# Fitting a nanobody to a KTSC domain

A lysine projects from a helix of our target, a KTSC domain-containing protein from Flavobacterium, and the starting nanobody surrounds it with aromatic rings and acidic side chains. Every structure and outcome here is a computed prediction, and none comes from an experiment.

Target: MTKYPVNAKNILKVGFDEEKEILEIEFKLNVIHHYFNVPIDEFVAFMKASDSEEFYFNYIQCHYHFDIF

Starting nanobody: DVQLVESGGGLVQAGGSLRLSCAASGFTLSTSAMYWGRQAPGKGREWVSFIFSRSGRTAYASSVKGRFTISRDNAKNTLYLQMNNLKPEDTALYYCAKSNGPSLNDEDDSWGQGTQVTVSS

Predicted starting complex, target first:
Amino acid sequence: MTKYPVNAKNILKVGFDEEKEILEIEFKLNVIHHYFNVPIDEFVAFMKASDSEEFYFNYIQCHYHFDIF
Amino acid sequence: DVQLVESGGGLVQAGGSLRLSCAASGFTLSTSAMYWGRQAPGKGREWVSFIFSRSGRTAYASSVKGRFTISRDNAKNTLYLQMNNLKPEDTALYYCAKSNGPSLNDEDDSWGQGTQVTVSS
Repeated sequence: MTKYPVNAKNILKVGFDEEKEILEIEFKLNVIHHYFNVPIDEFVAFMKASDSEEFYFNYIQCHYHFDIF
Repeated sequence: DVQLVESGGGLVQAGGSLRLSCAASGFTLSTSAMYWGRQAPGKGREWVSFIFSRSGRTAYASSVKGRFTISRDNAKNTLYLQMNNLKPEDTALYYCAKSNGPSLNDEDDSWGQGTQVTVSS
């Protein structure tokens, strides 16, 4: 899984596993979430967003099941 | 073979409205991830609104949320952007695009030529 740094208040890096459709969000304080069944086009939009944290809260956080690591 | 043709731009006073159209050919719009972007003078490109292929959900940049609405007409294979309460900072070349993920490189997307929107104060 390739991870990409983002410039956000609480999000450090974003990763995506295309085969498994898993979106990984690495937060500050060593918290990692895996969001399941995320379509690739929503990951692409996330990476195009000028405010990554606002995109996360509006379109990811409450829309997909996830595990914490 | 993929073509995207934007129209509906023009000069409008602040507070006004415009509706942009993007006529698509060579692919089925309803099963594609589509977005509108814009490029203001002296600035880089920014995405404005996205419509997702599988979920059909829409997303908006914070600068336009509540004022702009993306939609599509599958029978006409046409994407729309309704722009309300336009501001001078909305002045830009507006283009529609088909996302061709998995690439994050904008050069791999399919782009229209753009339609100019100019908002006077």

Residues are numbered sequentially along each chain, without an antibody numbering scheme. All substitutions are in the binder, and each mutant is built from and compared with the working design, the best so far.

## CDR2 and the helical face

Problem: Binder Phe50 rests against the target's Ala45 and that lysine, Lys48, while binder Phe52 covers target Asp41, Glu42 and Ala45. What does F50Y+F52M do?

Solution: Predicted affinity is lower. No reliable binding pose emerges. The helix may prefer plain aromatic rings, but either substitution could be responsible.

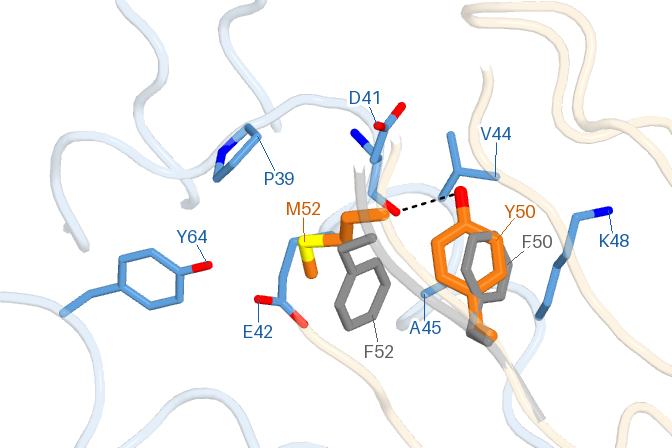
F50Y+F52M, with old side chains gray, new ones orange and target residues blue, including Asp41, Glu42, Ala45 and Lys48. Each close-up shows one of several predicted models, with close polar atoms joined by dashes; a bond that most other predictions lack is treated as absent in the text.

Problem: Binder Arg54 forms a salt bridge with target Glu21 and leans on Pro39. How does R54I fare?

Solution: It brings a predicted loss. The new contacts are uncertain, but isoleucine has no charge to offer Glu21, which probably matters.

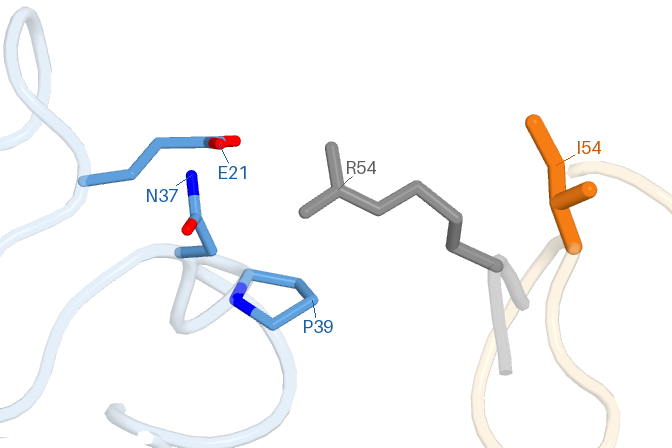
R54I near target Glu21, Asn37 and Pro39.

Problem: Binder Phe52 lies over target Asp41, Glu42 and Ala45, and binder Ala59 meets target Tyr59. What follows from F52K+A59W?

Solution: The predicted loss is large, with no dependable pose. Losing a flat ring, crowding the tyrosine or both could explain it.

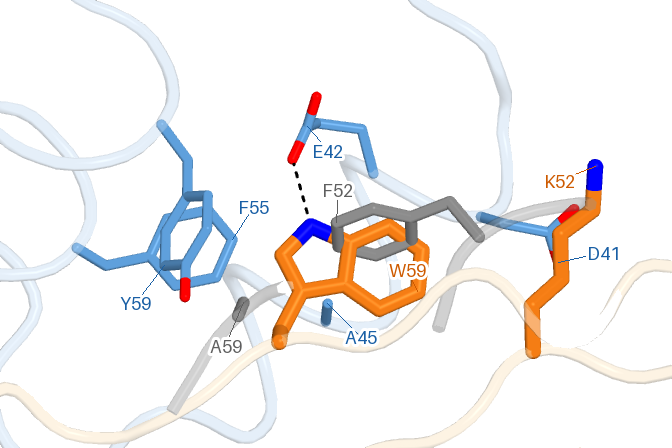
F52K+A59W near target Asp41, Glu42, Ala45, Phe55 and Tyr59.

Problem: A59G removes just the methyl group that touches target Tyr59. What happens?

Solution: Predicted affinity falls. The pose is unresolved, though glycine plausibly gives up a snug contact and loosens the backbone.

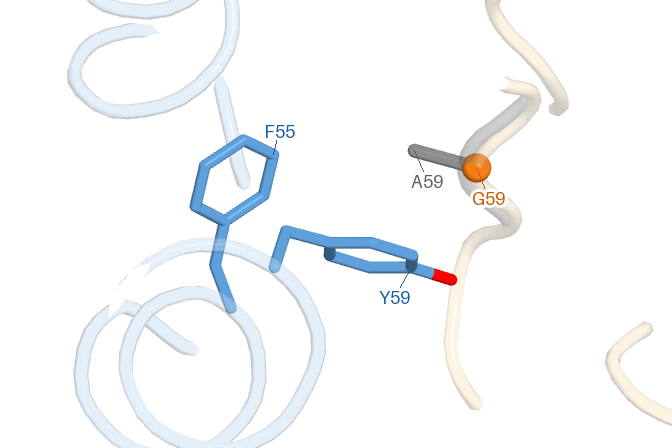
A59G beside target Phe55 and Tyr59.

## The rim of the site

Problem: In CDR3, binder Ser103 only grazes target Val44. Does S103T make a difference?

Solution: Yes, it gives a predicted loss. There is no trustworthy pose, and so faint a contact does not explain the result.

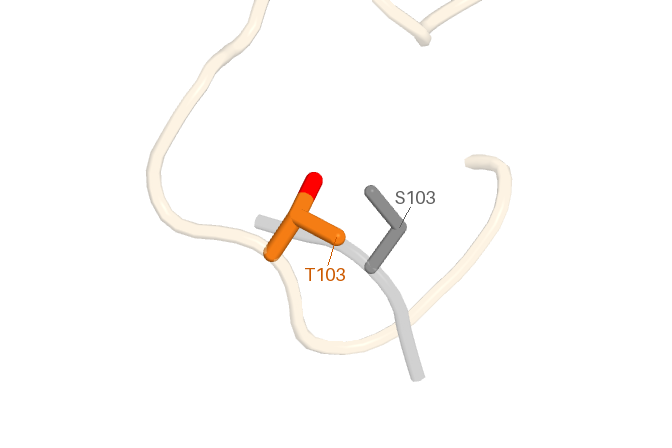
S103T, with no target residue near enough to draw.

Problem: In CDR2, binder Ser55 hydrogen-bonds to target Glu42. What comes of S55Y?

Solution: The result is a predicted gain, and S55Y joins the working design. The tyrosine hydrogen-bonds to the backbone of target Asn37 and lies against Pro39 and Tyr64, while binder Arg57 adds packing on Glu42. The ring probably helps by covering loop surface beyond serine's reach.

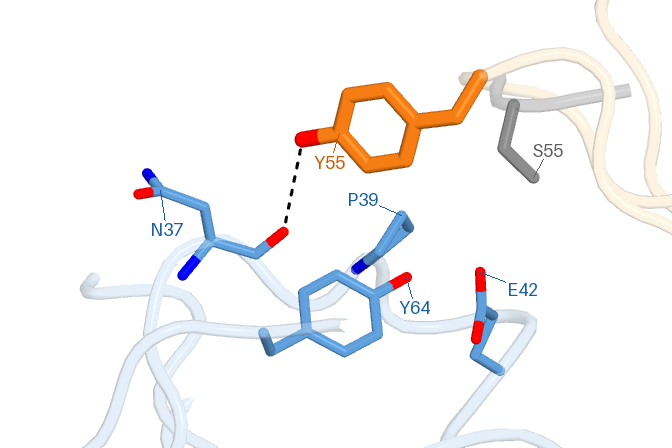
S55Y among target Asn37, Pro39, Glu42 and Tyr64.

## Charged residues and their hydrophobic neighbors

Problem: Binder Arg54 contacts target Glu21 and Pro39, while Leu104 in CDR3 nestles among target Tyr4, Phe43, Val44 and Met47. How does R54H+L104F compare?

Solution: Predicted affinity is far lower, and the pose is uncertain. Histidine may lose the salt bridge and phenylalanine may overfill the hydrophobic patch, but this mutant cannot separate the two.

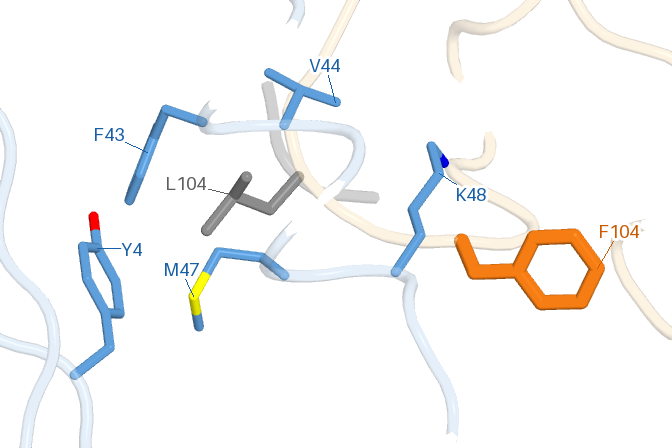
L104F laid onto the earlier design's pose, near target Tyr4, Phe43, Val44 and Met47.

Problem: Binder Ser53 hydrogen-bonds to target Asp41 through both backbone and side chain. What does S53R change?

Solution: It causes a large predicted loss. Arginine keeps the backbone bond and forms a salt bridge with Asp41, yet the pose shifts. Binder Arg54 and Tyr55 leave target Pro39, and Tyr55 loses its bond to Asn37. Accommodating the long side chain seems to cost more than the charge pair returns.

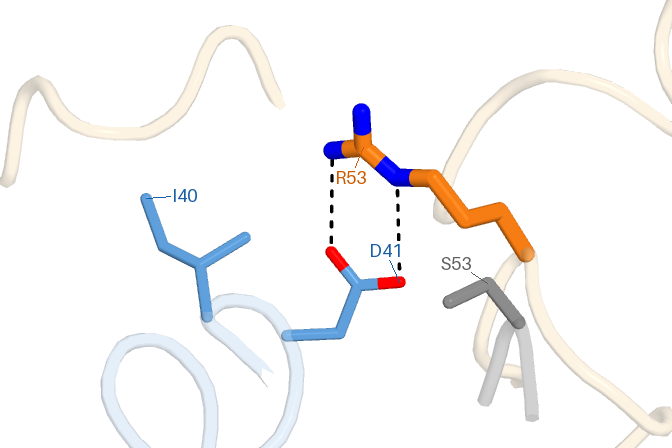
S53R beside target Ile40 and Asp41.

Problem: Asp109 in CDR3 pairs with the positive charge of target Lys48. Where does D109Y leave the design?

Solution: Predicted affinity drops sharply. No pose is convincing, and the missing salt bridge is the likeliest cause.

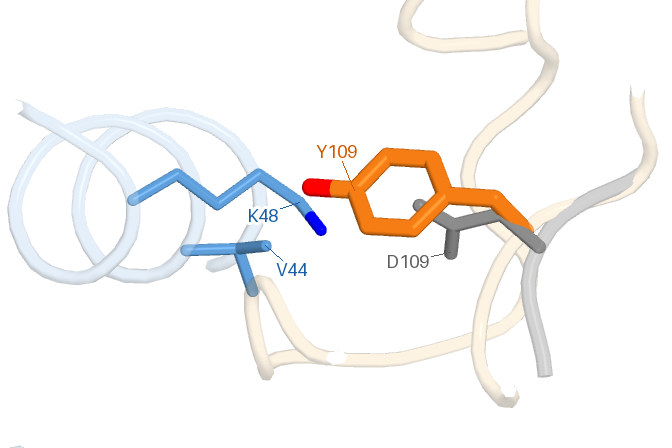
D109Y laid onto the earlier design's pose, near target Val44 and Lys48.

Problem: R54K puts a different positive side chain where binder Arg54 meets target Glu21 and Pro39. What is the effect?

Solution: A large predicted loss follows, without a reliable pose. Charge alone appears insufficient. Arginine's reach and its flat, hydrogen-bonding guanidinium group may be what this position needs.

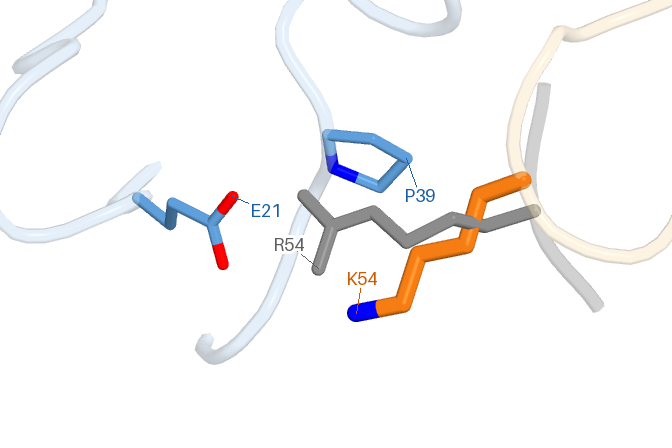
R54K near target Glu21 and Pro39.

Problem: F52P replaces the binder ring that covers target Asp41, Glu42 and Ala45. How does it fare?

Solution: Predicted affinity is much lower. Its contacts cannot be assigned, but proline probably sacrifices broad packing and may also distort CDR2.

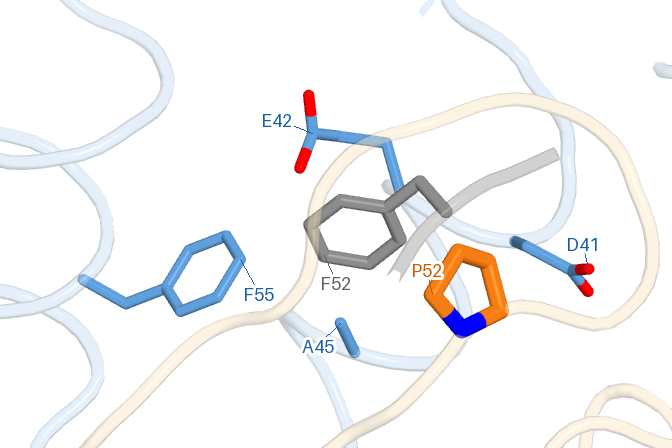
F52P near target Asp41, Glu42, Ala45 and Phe55.

Problem: Binder Asp106, like Asp109, makes a salt bridge with target Lys48. What does D106F do?

Solution: Predicted affinity is higher, so D106F is carried forward. The ring lies against Lys48, probably using the lysine's hydrocarbon stem while Asp109 still pairs with its charged tip. Aspartates that share a partner need not be equally useful.

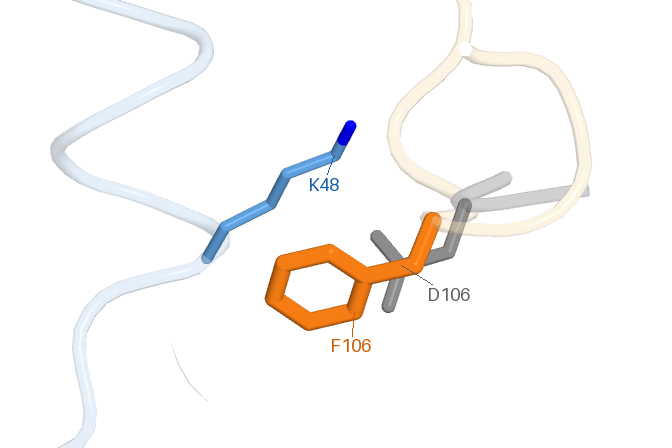
D106F beside target Lys48.

Problem: S53G removes the binder side chain that hydrogen-bonds to target Asp41. What results?

Solution: The mutant takes a large predicted loss and has no clear pose. Together with S53R, this suggests that serine supplies both the size and the hydroxyl that suit this spot.

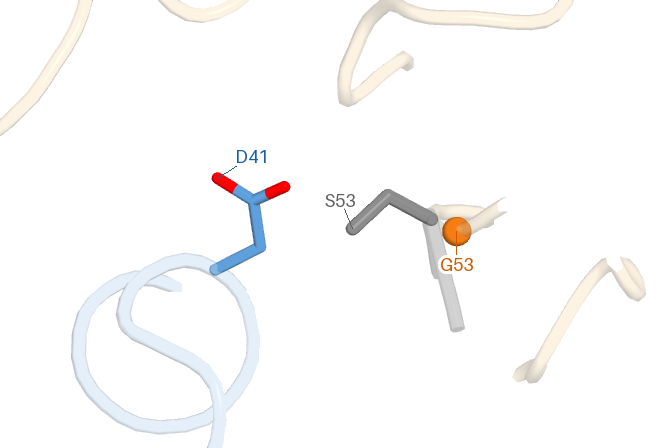
S53G beside target Asp41.

Problem: R54D reverses the charge of the binder residue touching target Glu21 and Pro39. How does the prediction respond?

Solution: Predicted affinity falls steeply. The geometry is uncertain, but aspartate lacks the guanidinium, as every replacement here does, and may also repel Glu21.

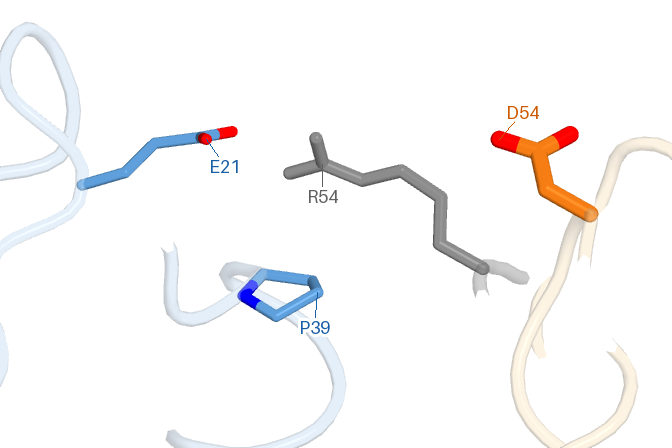
R54D laid onto the earlier design's pose, near target Glu21 and Pro39.

## The flanks of the helix

Problem: In CDR3, Gly101 just brushes target Val44, and Pro102 skims target Glu18, Ile40 and Val44. What about G101L+P102R?

Solution: The pair yields a predicted gain and enters the working design. Leu101 settles against target Ile40 and Asp41, and Arg102 forms a salt bridge with Glu18. Added packing and charge pairing could both contribute, though neither substitution is tested alone.

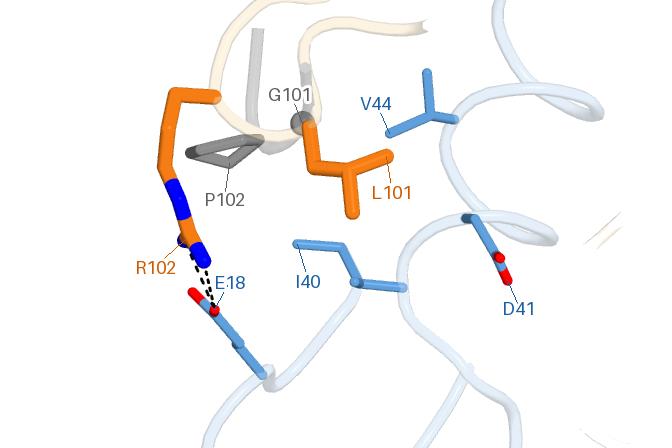
G101L+P102R near target Glu18, Ile40, Asp41 and Val44.

Problem: Arg57 in CDR2 forms a salt bridge with target Glu42 and hydrogen-bonds to target His63 and the backbone of Tyr59. What happens with R57W?

Solution: There is a large predicted loss. Tryptophan rests on target His63 and Tyr64 but makes none of those polar links. Although binder Leu101 gains contact with target Val44, framework residues Glu46 and Trp47 lose hold of target Ser50 and Ala45, respectively. Packing apparently cannot replace arginine's polar network.

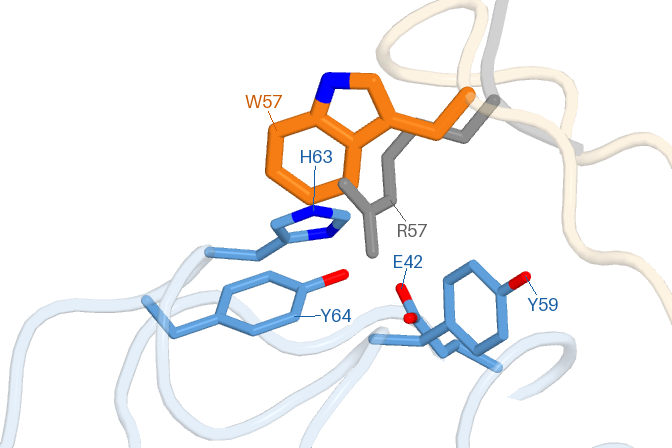
R57W among target Glu42, Tyr59, His63 and Tyr64.

Problem: Binder Leu104 now sits against target Tyr4, Val44 and Met47. What does L104P bring?

Solution: Predicted affinity ends up far lower. Proline reaches only Met47, probably leaving the patch underfilled. In the framework, Ser62 gains a hydrogen bond to target Glu54, while Lys65 loses its bond to target Asn58.

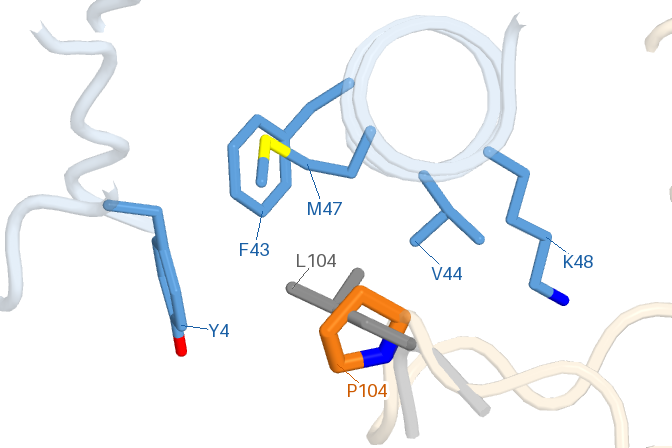
L104P near target Tyr4, Phe43, Val44 and Met47.

## The whole interface

The best design carries S55Y+G101L+P102R+D106F. Its predicted affinity is far higher than the starting nanobody's, and its interface is modeled with confidence.

Final nanobody: DVQLVESGGGLVQAGGSLRLSCAASGFTLSTSAMYWGRQAPGKGREWVSFIFSRYGRTAYASSVKGRFTISRDNAKNTLYLQMNNLKPEDTALYYCAKSNLRSLNFEDDSWGQGTQVTVSS

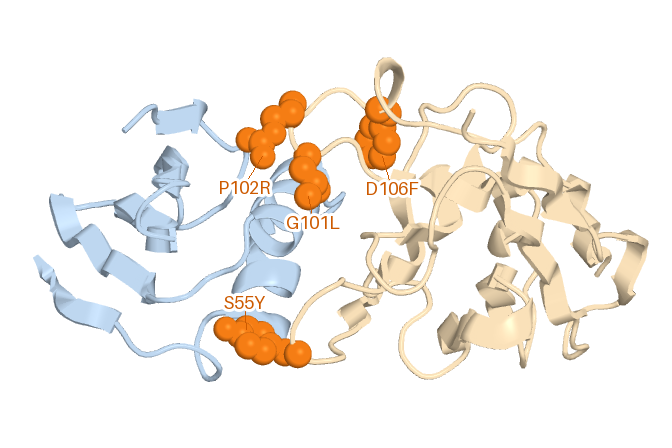
The final complex, with the target pale blue, the binder pale orange and side chains that differ from the start as orange spheres.

The predictions favor a binder that meets this target's glutamates with arginines: Arg54 for Glu21, Arg57 for Glu42 and, less certainly, Arg102 for Glu18. Target Asp41 suits the small hydroxyl side chain of binder Ser53, and target Lys48 is best served by an acid at binder position 109 with a ring at 106.

For packing, they favor binder Phe52 and probably Phe50 across the helix, Tyr55 on target Pro39, and Ala59 against target Tyr59. Leucine suits binder position 104, on the hydrophobic patch, and possibly 101, beside target Ile40.

They argue against proline at binder positions 52 and 104, glycine at 53 and 59, threonine at 103, and trading Arg54 even for lysine. They also disfavor a long side chain at 53, where a new salt bridge comes at the expense of neighboring contacts.